Designing a minibinder against a DUF1829 domain-containing protein

Target sequence: MKLKPNDFVDSYINWLKSKIILKEIKGFYEITTPFLDRHNDHLQIYAKQVGEKIILTDDGYVISDLLMSGCDISSPRRQNVLHTILNSLGVRLEGDAMIVDASVDNFPQKKHLLLQAMISVNDMFMMSQTRVASLFLEDVEHFLDFNDVRYTPSVQFNGKSGFAHSFDFVIPSSKKMPERLIKAINNPSREKAQTLLFSWNDIQEVRKRKTAMFVFVNDMDKSIRSDILGAFSEYGITTIAWTKREQFLDRLIA

Starting binder: SRREIVRRLEEIQRILVKLMKITKRLMKKVPYGSDAGTTLRGIFNFFKGSYRAIDALKKWVMKNL

Predicted structure:
């Protein structure tokens, strides 16, 4: 079957119209869209007409969802990221609510901008692997600093293989504890776990001092795969789940 | 101790997040502007506000104790 150019547009528009659900109650319109959030739930926005203006909002959905998912965006750096996105799309905040002013004439464009802002903010904080990894490393660093743990950041050692291996923090040895190499891995994959196991094995053979390996993992949103935890345990790597980090503090301070 | 106070405050925060999640799921089952929806949204916002108040107290404890 050959599609004509208008068939592409008509097919999409017909699908979109069939998936948009609008409900009115007490002067608000709840607009359910076919776009999905990271939970596989349809994104909803709310509209209220005030005189000649239409006020569009997510009613704080995105920021509340970030909070419930363990993403604290209260820090100045994270606020700057948030406002950079919102300002680029012409979206303002009132409390947690993203808000766009529209008219009858520009309603479709303004609705699209609000949806773009909702998706972009979620992607920046929850879906960007580089951003999310950087945020978790910051959280670990702040935890160590708050608790007066002494460490050297961003250390590199050569292994037996001749490959250089990077560690996020190194805690010097003390009377009670050996030198501790620390890696922060937000969501360990099989590949990342294998890389860490190789690095640890490669370093152990050439370090002239007693050394232990610790890995912080982020279990705030979902648990860490049991096969990865088992692999770390089998190779003598101590796993520090973020939600249980306080239980390891004496071993980090020593 | 400071450390124990912070731990207890974080425990309360975890409970508040669970309550927020439960409340949000109930909100999805009722119309947004209905009396039930408005009440559930108020309850959700109370839990969220409580979470933030505890976060501020936790930060005060970290700085001052």

Nothing here is measured: all structures and outcomes are computed predictions.

1. Imagine a variant that differs from the starting binder only by Tyr32Trp and Gly33Asn, in the loop between its two helices. How does its affinity compare? Result: Predicted affinity is higher, and this becomes the current lead. Trp32 keeps tyrosine's packing against target Phe28, Glu30, Tyr46 and Asp59 and its hydrogen bond to Asp59, adding a backbone hydrogen bond to Glu30. Where glycine made little contact, Asn33 rests against target Ile25 and Phe28 and hydrogen-bonds to the Ile25 backbone. The larger residues probably fit this partly aromatic surface more closely.

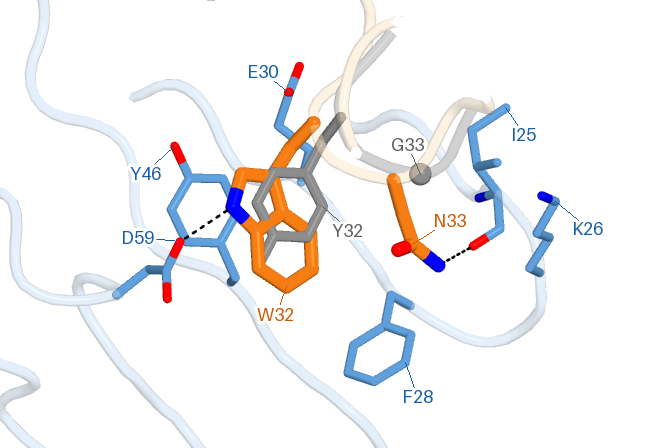
Tyr32Trp and Gly33Asn near target Ile25, Phe28, Glu30 and Asp59, with old side chains gray, new ones orange and target residues blue. Each close-up shows one of several predicted models, with close polar atoms joined by dashes; the discussion ignores those that don't recur across predictions.

2. What are Arg7Glu and Arg14Met in helix 1, with Arg52Pro in helix 2, likely to do to binding? Result: They are predicted to diminish it greatly, so the lead stands. The variant has no reliable placement on the target. In the lead, Arg7 touches target Glu246, and Arg52 forms a salt bridge with target Asp96. Charge repulsion, loss of that bridge and a proline-distorted helix are all plausible causes.

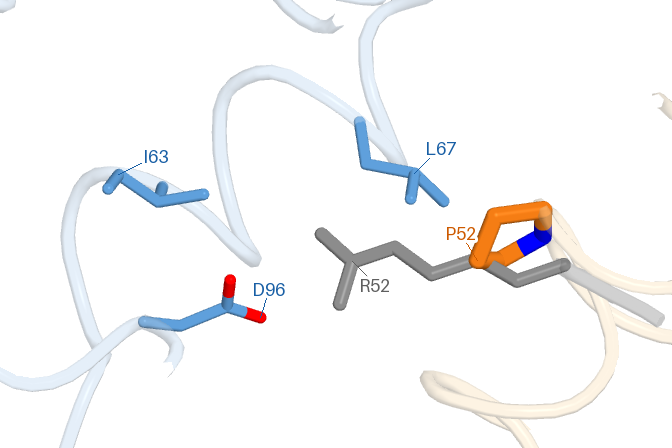
Arg52Pro, overlaid on the lead's pose, near target Ile63, Leu67 and Asp96.

3. How do Tyr51Phe and Lys59Val, both in helix 2, alter the way the binder recognises the target? Result: Predicted recognition is essentially unchanged, and neither is kept. Either ring at binder position 51 lies against target Leu67, suggesting that the hydroxyl is dispensable. Position 59 is peripheral, grazing target Ser74 before and Phe146 after.

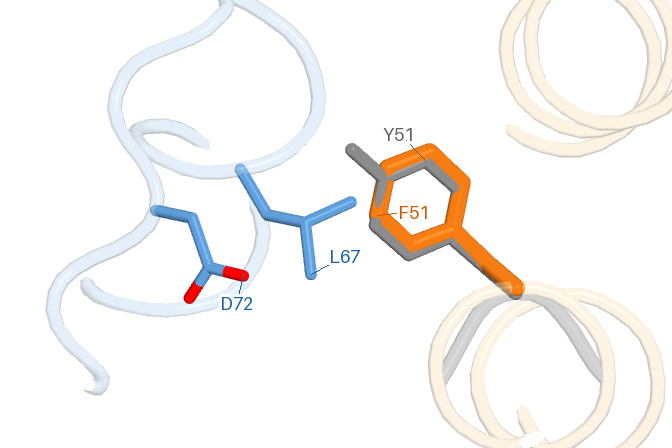
Tyr51Phe beside target Leu67 and Asp72.

4. Suppose the current lead takes Asn33Phe and Ser34Tyr in the loop and Met62Val in helix 2. How does affinity compare? Result: Predicted affinity is far lower, and the variant is dropped. Phenylalanine cannot form asparagine's side-chain hydrogen bonds, and valine may be too short to reach target Phe146 as methionine does. Two new rings might also crowd the loop, but without a dependable bound structure these remain guesses.

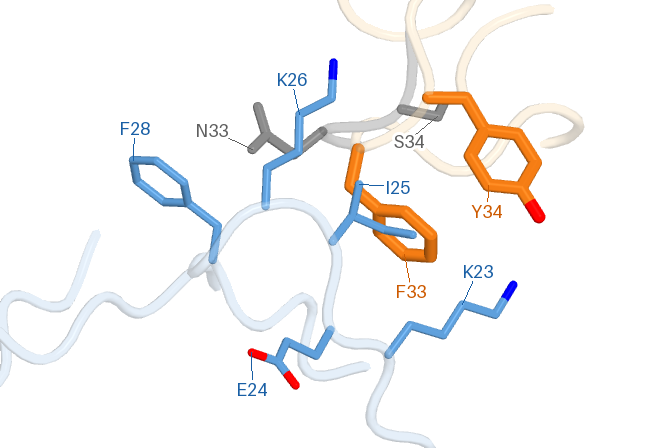
Asn33Phe and Ser34Tyr, overlaid on the lead's pose, near target Ile25, Lys26 and Phe28.

5. What are Lys24Gln in helix 1 and Asn33Gly in the loop likely to do to binding? Result: Little change is predicted, so the lead stays. Gln24 meets target Tyr61 as lysine did. Gly33 gives up the hydrogen bond and close packing at target Ile25, while binder Lys28 gains both with target Tyr61. Either these changes offset each other, or Asn33 contributes little.

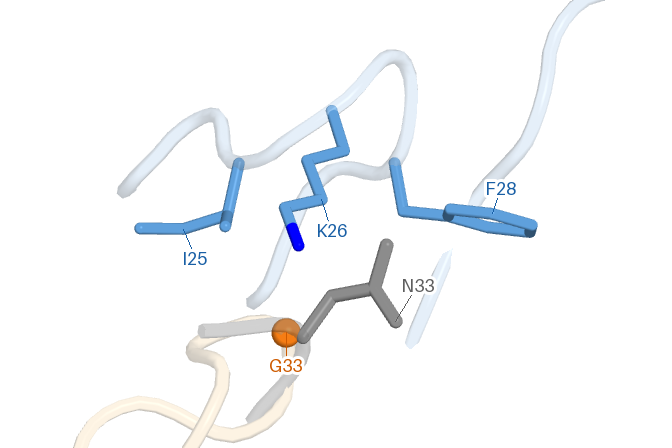
Asn33Gly beside target Ile25, Lys26 and Phe28.

6. How do Val17His in helix 1, Pro31Leu in the loop, and Lys48Thr and Arg52His in helix 2 alter recognition? Result: Modelled recognition worsens sharply, and none is kept. No trustworthy complex emerges. In the lead, Val17 contacts target Met68, Pro31 sits against target Lys23 and Ile25, and Lys48 and Arg52 both pair with target Asp96. Removing both positive charges while loosening the loop may be too much at once.

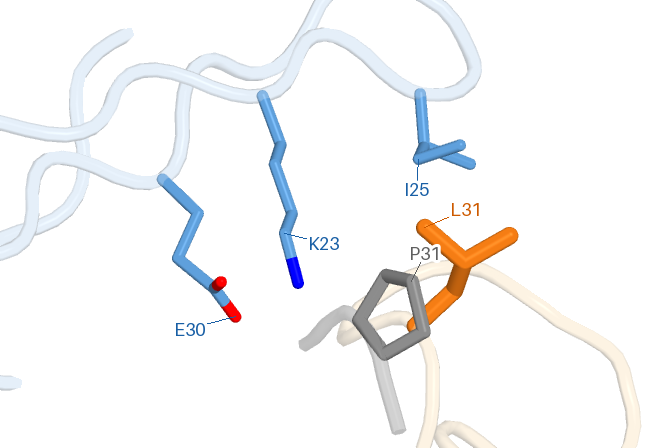
Pro31Leu, overlaid on the lead's pose, near target Lys23, Ile25 and Glu30.

7. Picture the current lead with Asn33Phe in the loop, plus Arg41Lys and Phe44Arg in helix 2. How does affinity compare? Result: It is predicted to be much lower, so the lead holds. Lys41 preserves the salt bridge to target Asp59, but Arg44 loses phenylalanine's contact with target Met68, a nonpolar partner ill suited to a charge. Phe33 reaches target Tyr46, while binder Trp32 loses its packing with target Phe28 and Glu30. These losses apparently outweigh the gains, which include a salt bridge from binder Lys24 to target Asp65.

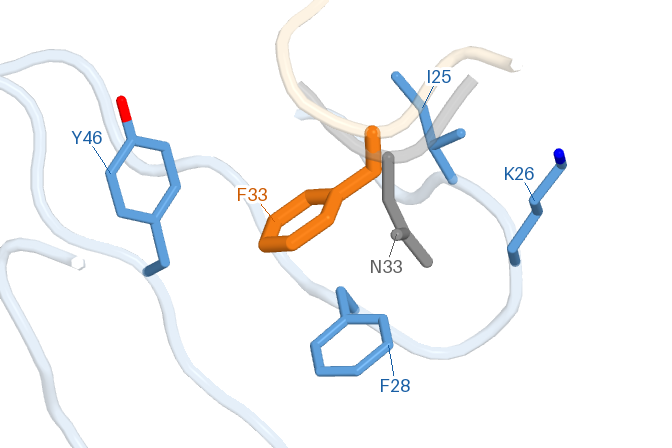
Asn33Phe among target Ile25, Phe28 and Tyr46.

8. What are Lys24Arg and Lys28Arg in helix 1, with Thr38Ile in helix 2, likely to do to binding? Result: They are predicted to enhance it, and all three enter the current lead. Arg24 retains contact with target Tyr61 and adds a hydrogen bond to its backbone, a salt bridge to Asp65 and packing against Met68. Arg28 keeps the bridge to target Asp41 and also hydrogen-bonds to the His42 backbone. Arginine's broad tip offers more hydrogen-bond donors than lysine's, which may explain the gain. Ile38 only brushes target Lys26, though its contribution cannot be separated.

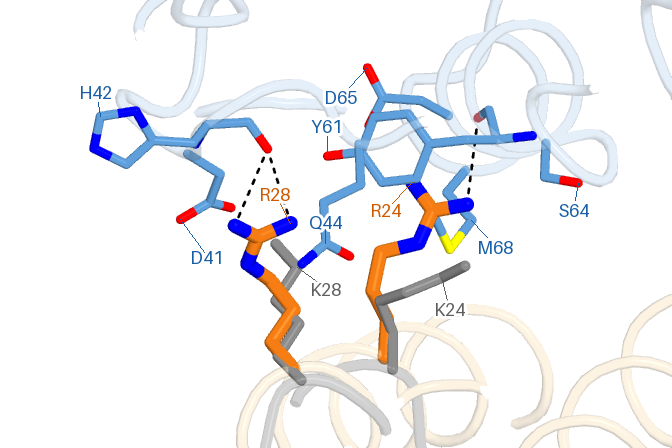
Lys24Arg and Lys28Arg with target Asp41, His42, Tyr61, Asp65 and Met68.

9. How do Arg24Gln and Arg28Lys in helix 1, with Trp32Arg in the loop, alter recognition? Result: Predicted recognition is far worse, and the variant is set aside. The bonds to target Asp65 and the Tyr61 and His42 backbones disappear. Arg32 pairs with target Asp59 but lacks tryptophan's contacts with Phe28 and Glu30. Binder Pro31 and Asn33 also lose interactions with target Ile25, suggesting that the large ring helps seat the whole loop.

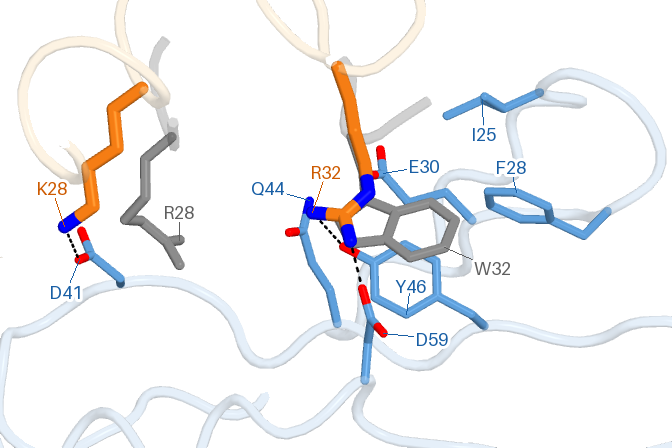
Trp32Arg and Arg28Lys near target Phe28, Glu30, Asp41, Tyr46 and Asp59.

10. Imagine changing only Glu10Ser in helix 1 and Lys48Leu in helix 2. How does affinity compare? Result: Predicted affinity is comparable, and the lead is retained. Ser10 gives up a salt bridge to target Arg245 but swaps likely repulsion from Glu246 for a hydrogen bond. Leu48 loses lysine's bonds to target Ser64 and Asp96. New contacts elsewhere, including binder Arg24 with target Ser64 and binder Arg28 with target Asp37, may compensate.

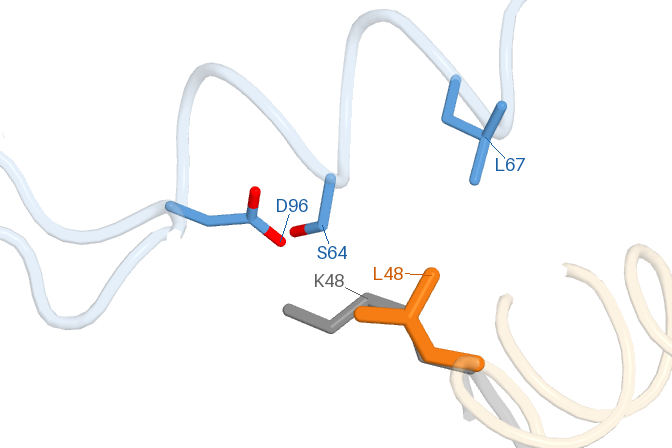
Lys48Leu beside target Ser64, Leu67 and Asp96.

11. What are Arg28His in helix 1 and the loop replacements Trp32Tyr and Asn33Tyr likely to do to binding? Result: A large loss is expected, so none is adopted. His28 still touches target Asp41, but without the salt bridge or the bond to His42. Tyr32 lacks tryptophan's packing against target Phe28 and its backbone bond to Glu30. Tyr33 reaches target Tyr29 but forfeits the hydrogen bond to Ile25. Extra ring contact seems a poor exchange for these polar links.

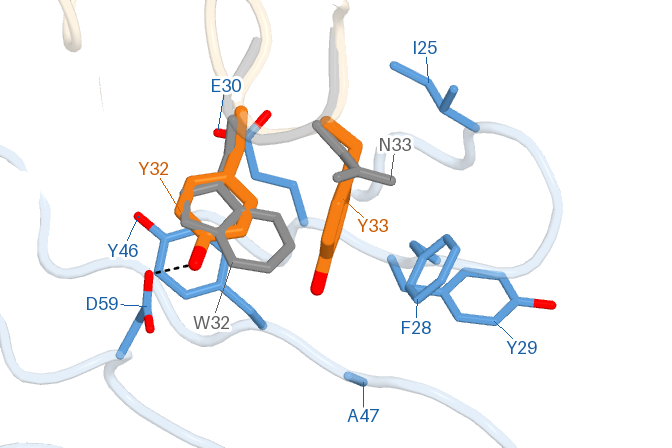
Trp32Tyr and Asn33Tyr near target Ile25, Phe28, Tyr29 and Glu30.

12. How do Arg24Gln and Arg28Lys in helix 1, Asn33Gly in the loop and Met62Glu in helix 2 alter recognition? Result: Computed recognition worsens, and the lead stands. Gln24 keeps only its packing with target Tyr61. Lys28 still bridges to target Asp41, but hydrogen-bonds to Tyr61 instead of His42. Gly33 loses the bond to target Ile25, and Glu62 puts a charge against nonpolar target Phe146. Since Gln24 and Gly33 are tolerated in variant 5, the cost may lie in surrendering the arginines or adding glutamate.

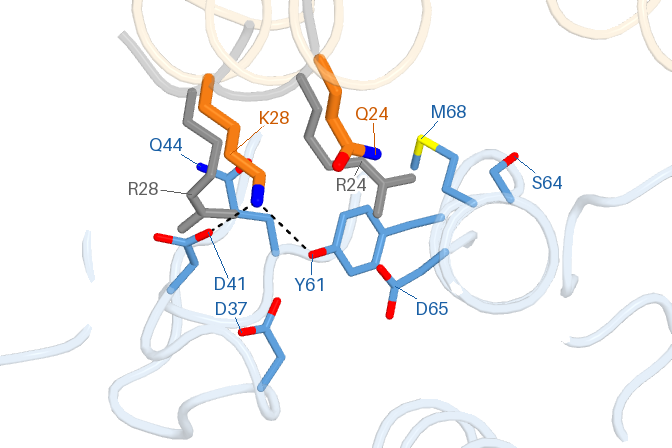
Arg28Lys and Arg24Gln with target Asp41, Tyr61, Asp65 and Met68.

13. Consider Glu10Arg and Arg24Phe in helix 1, Ser34Asn in the loop and Tyr51Gln in helix 2. How does affinity compare with the current lead's? Result: Predicted affinity is far lower, and the variant is discarded. Its position on the target is uncertain, so contacts cannot settle the cause. Phe24 cannot form a salt bridge with target Asp65, and Gln51 has no ring to cover target Leu67; either could matter.

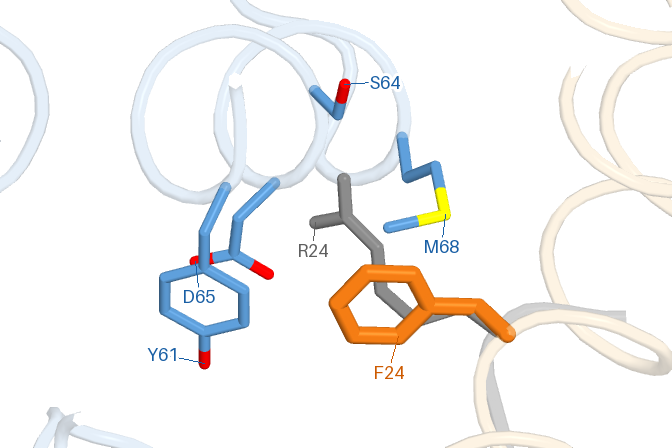
Arg24Phe near target Tyr61, Ser64, Asp65 and Met68.

14. What are Val17Tyr, Lys21Phe and Arg24Val in helix 1, with Lys48His in helix 2, likely to do to binding? Result: They are predicted to weaken it severely, leaving the lead in place. No convincing bound arrangement is found. Binder positions 17, 21 and 24 all meet target Met68 in the lead, so two bulky rings may overcrowd that spot. The charges that pair positions 24 and 48 with target Asp65 and Asp96 are also removed.

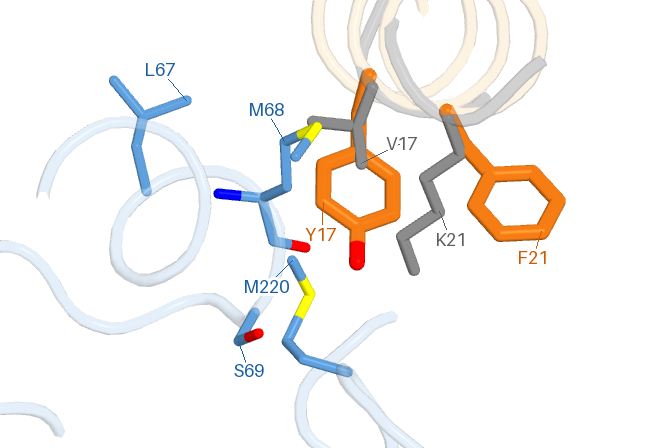
Val17Tyr and Lys21Phe, overlaid on the lead's pose, near target Leu67, Met68 and Ser69.

15. How do Arg2Ile and Met27Arg in helix 1, with Ser50Leu and Met62Tyr in helix 2, alter recognition? Result: Predicted recognition improves, and all four join the current lead. Where Met27 had no lasting contact, Arg27 forms a salt bridge with target Glu30 and a hydrogen bond with Gln44, although binder Arg28 loses its bridge to target Asp41. Tyr62 takes methionine's place against target Phe146. Ile2 and Leu50 make no persistent target contact, but leucine may stabilise its helix. The new polar links are a plausible source of the gain, though no replacement is tested alone.

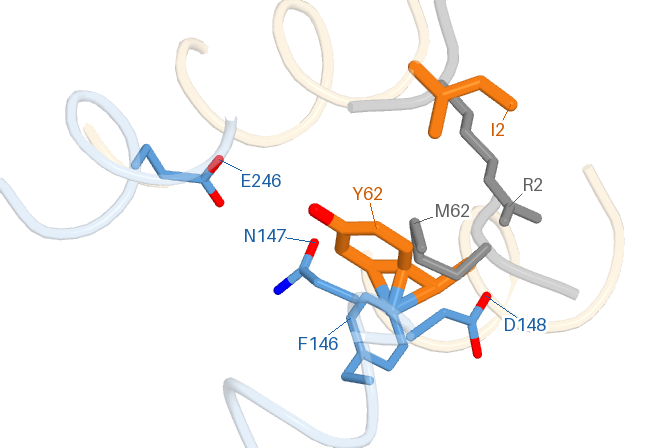
Met62Tyr and Arg2Ile near target Phe146, Asn147 and Asp148.

The best design is variant 15, which combines the replacements from variants 1, 8 and 15 and is predicted to bind far better than the starting binder.

Final sequence: SIREIVRRLEEIQRILVKLMKITRRLRRKVPWNSDAGITLRGIFNFFKGLYRAIDALKKWVYKNL

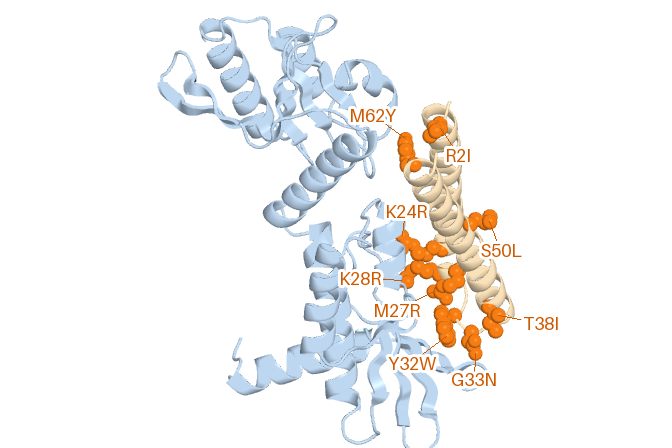
The final complex, with the target pale blue, the binder pale orange and side chains that differ from the start as orange spheres.

What does this target want from a binder? In the loop, the predictions favor Pro31 followed by tryptophan, whose large ring covers target Phe28, Glu30, Tyr46 and Asp59. Asparagine suits binder position 33, though glycine can be tolerated. In helix 1 they favor arginines at 24, 27 and 28, reaching target Asp65, Glu30 and the His42 backbone respectively. Binder Val17, Met20, Phe44 and a ring at 51 cover nonpolar target Leu67 and Met68, while methionine or tyrosine at 62 meets target Phe146. Positive side chains at binder 41, 48 and 52 pair with target Asp59 and Asp96, although the charge at 48 appears negotiable.

The predictions disfavor variants with aromatic residues at binder 17, 21 or 33, arginine in place of the rings at 32 or 44, or proline within helix 2. Each of these warnings comes from combined replacements, so the blame on any single one remains an inference.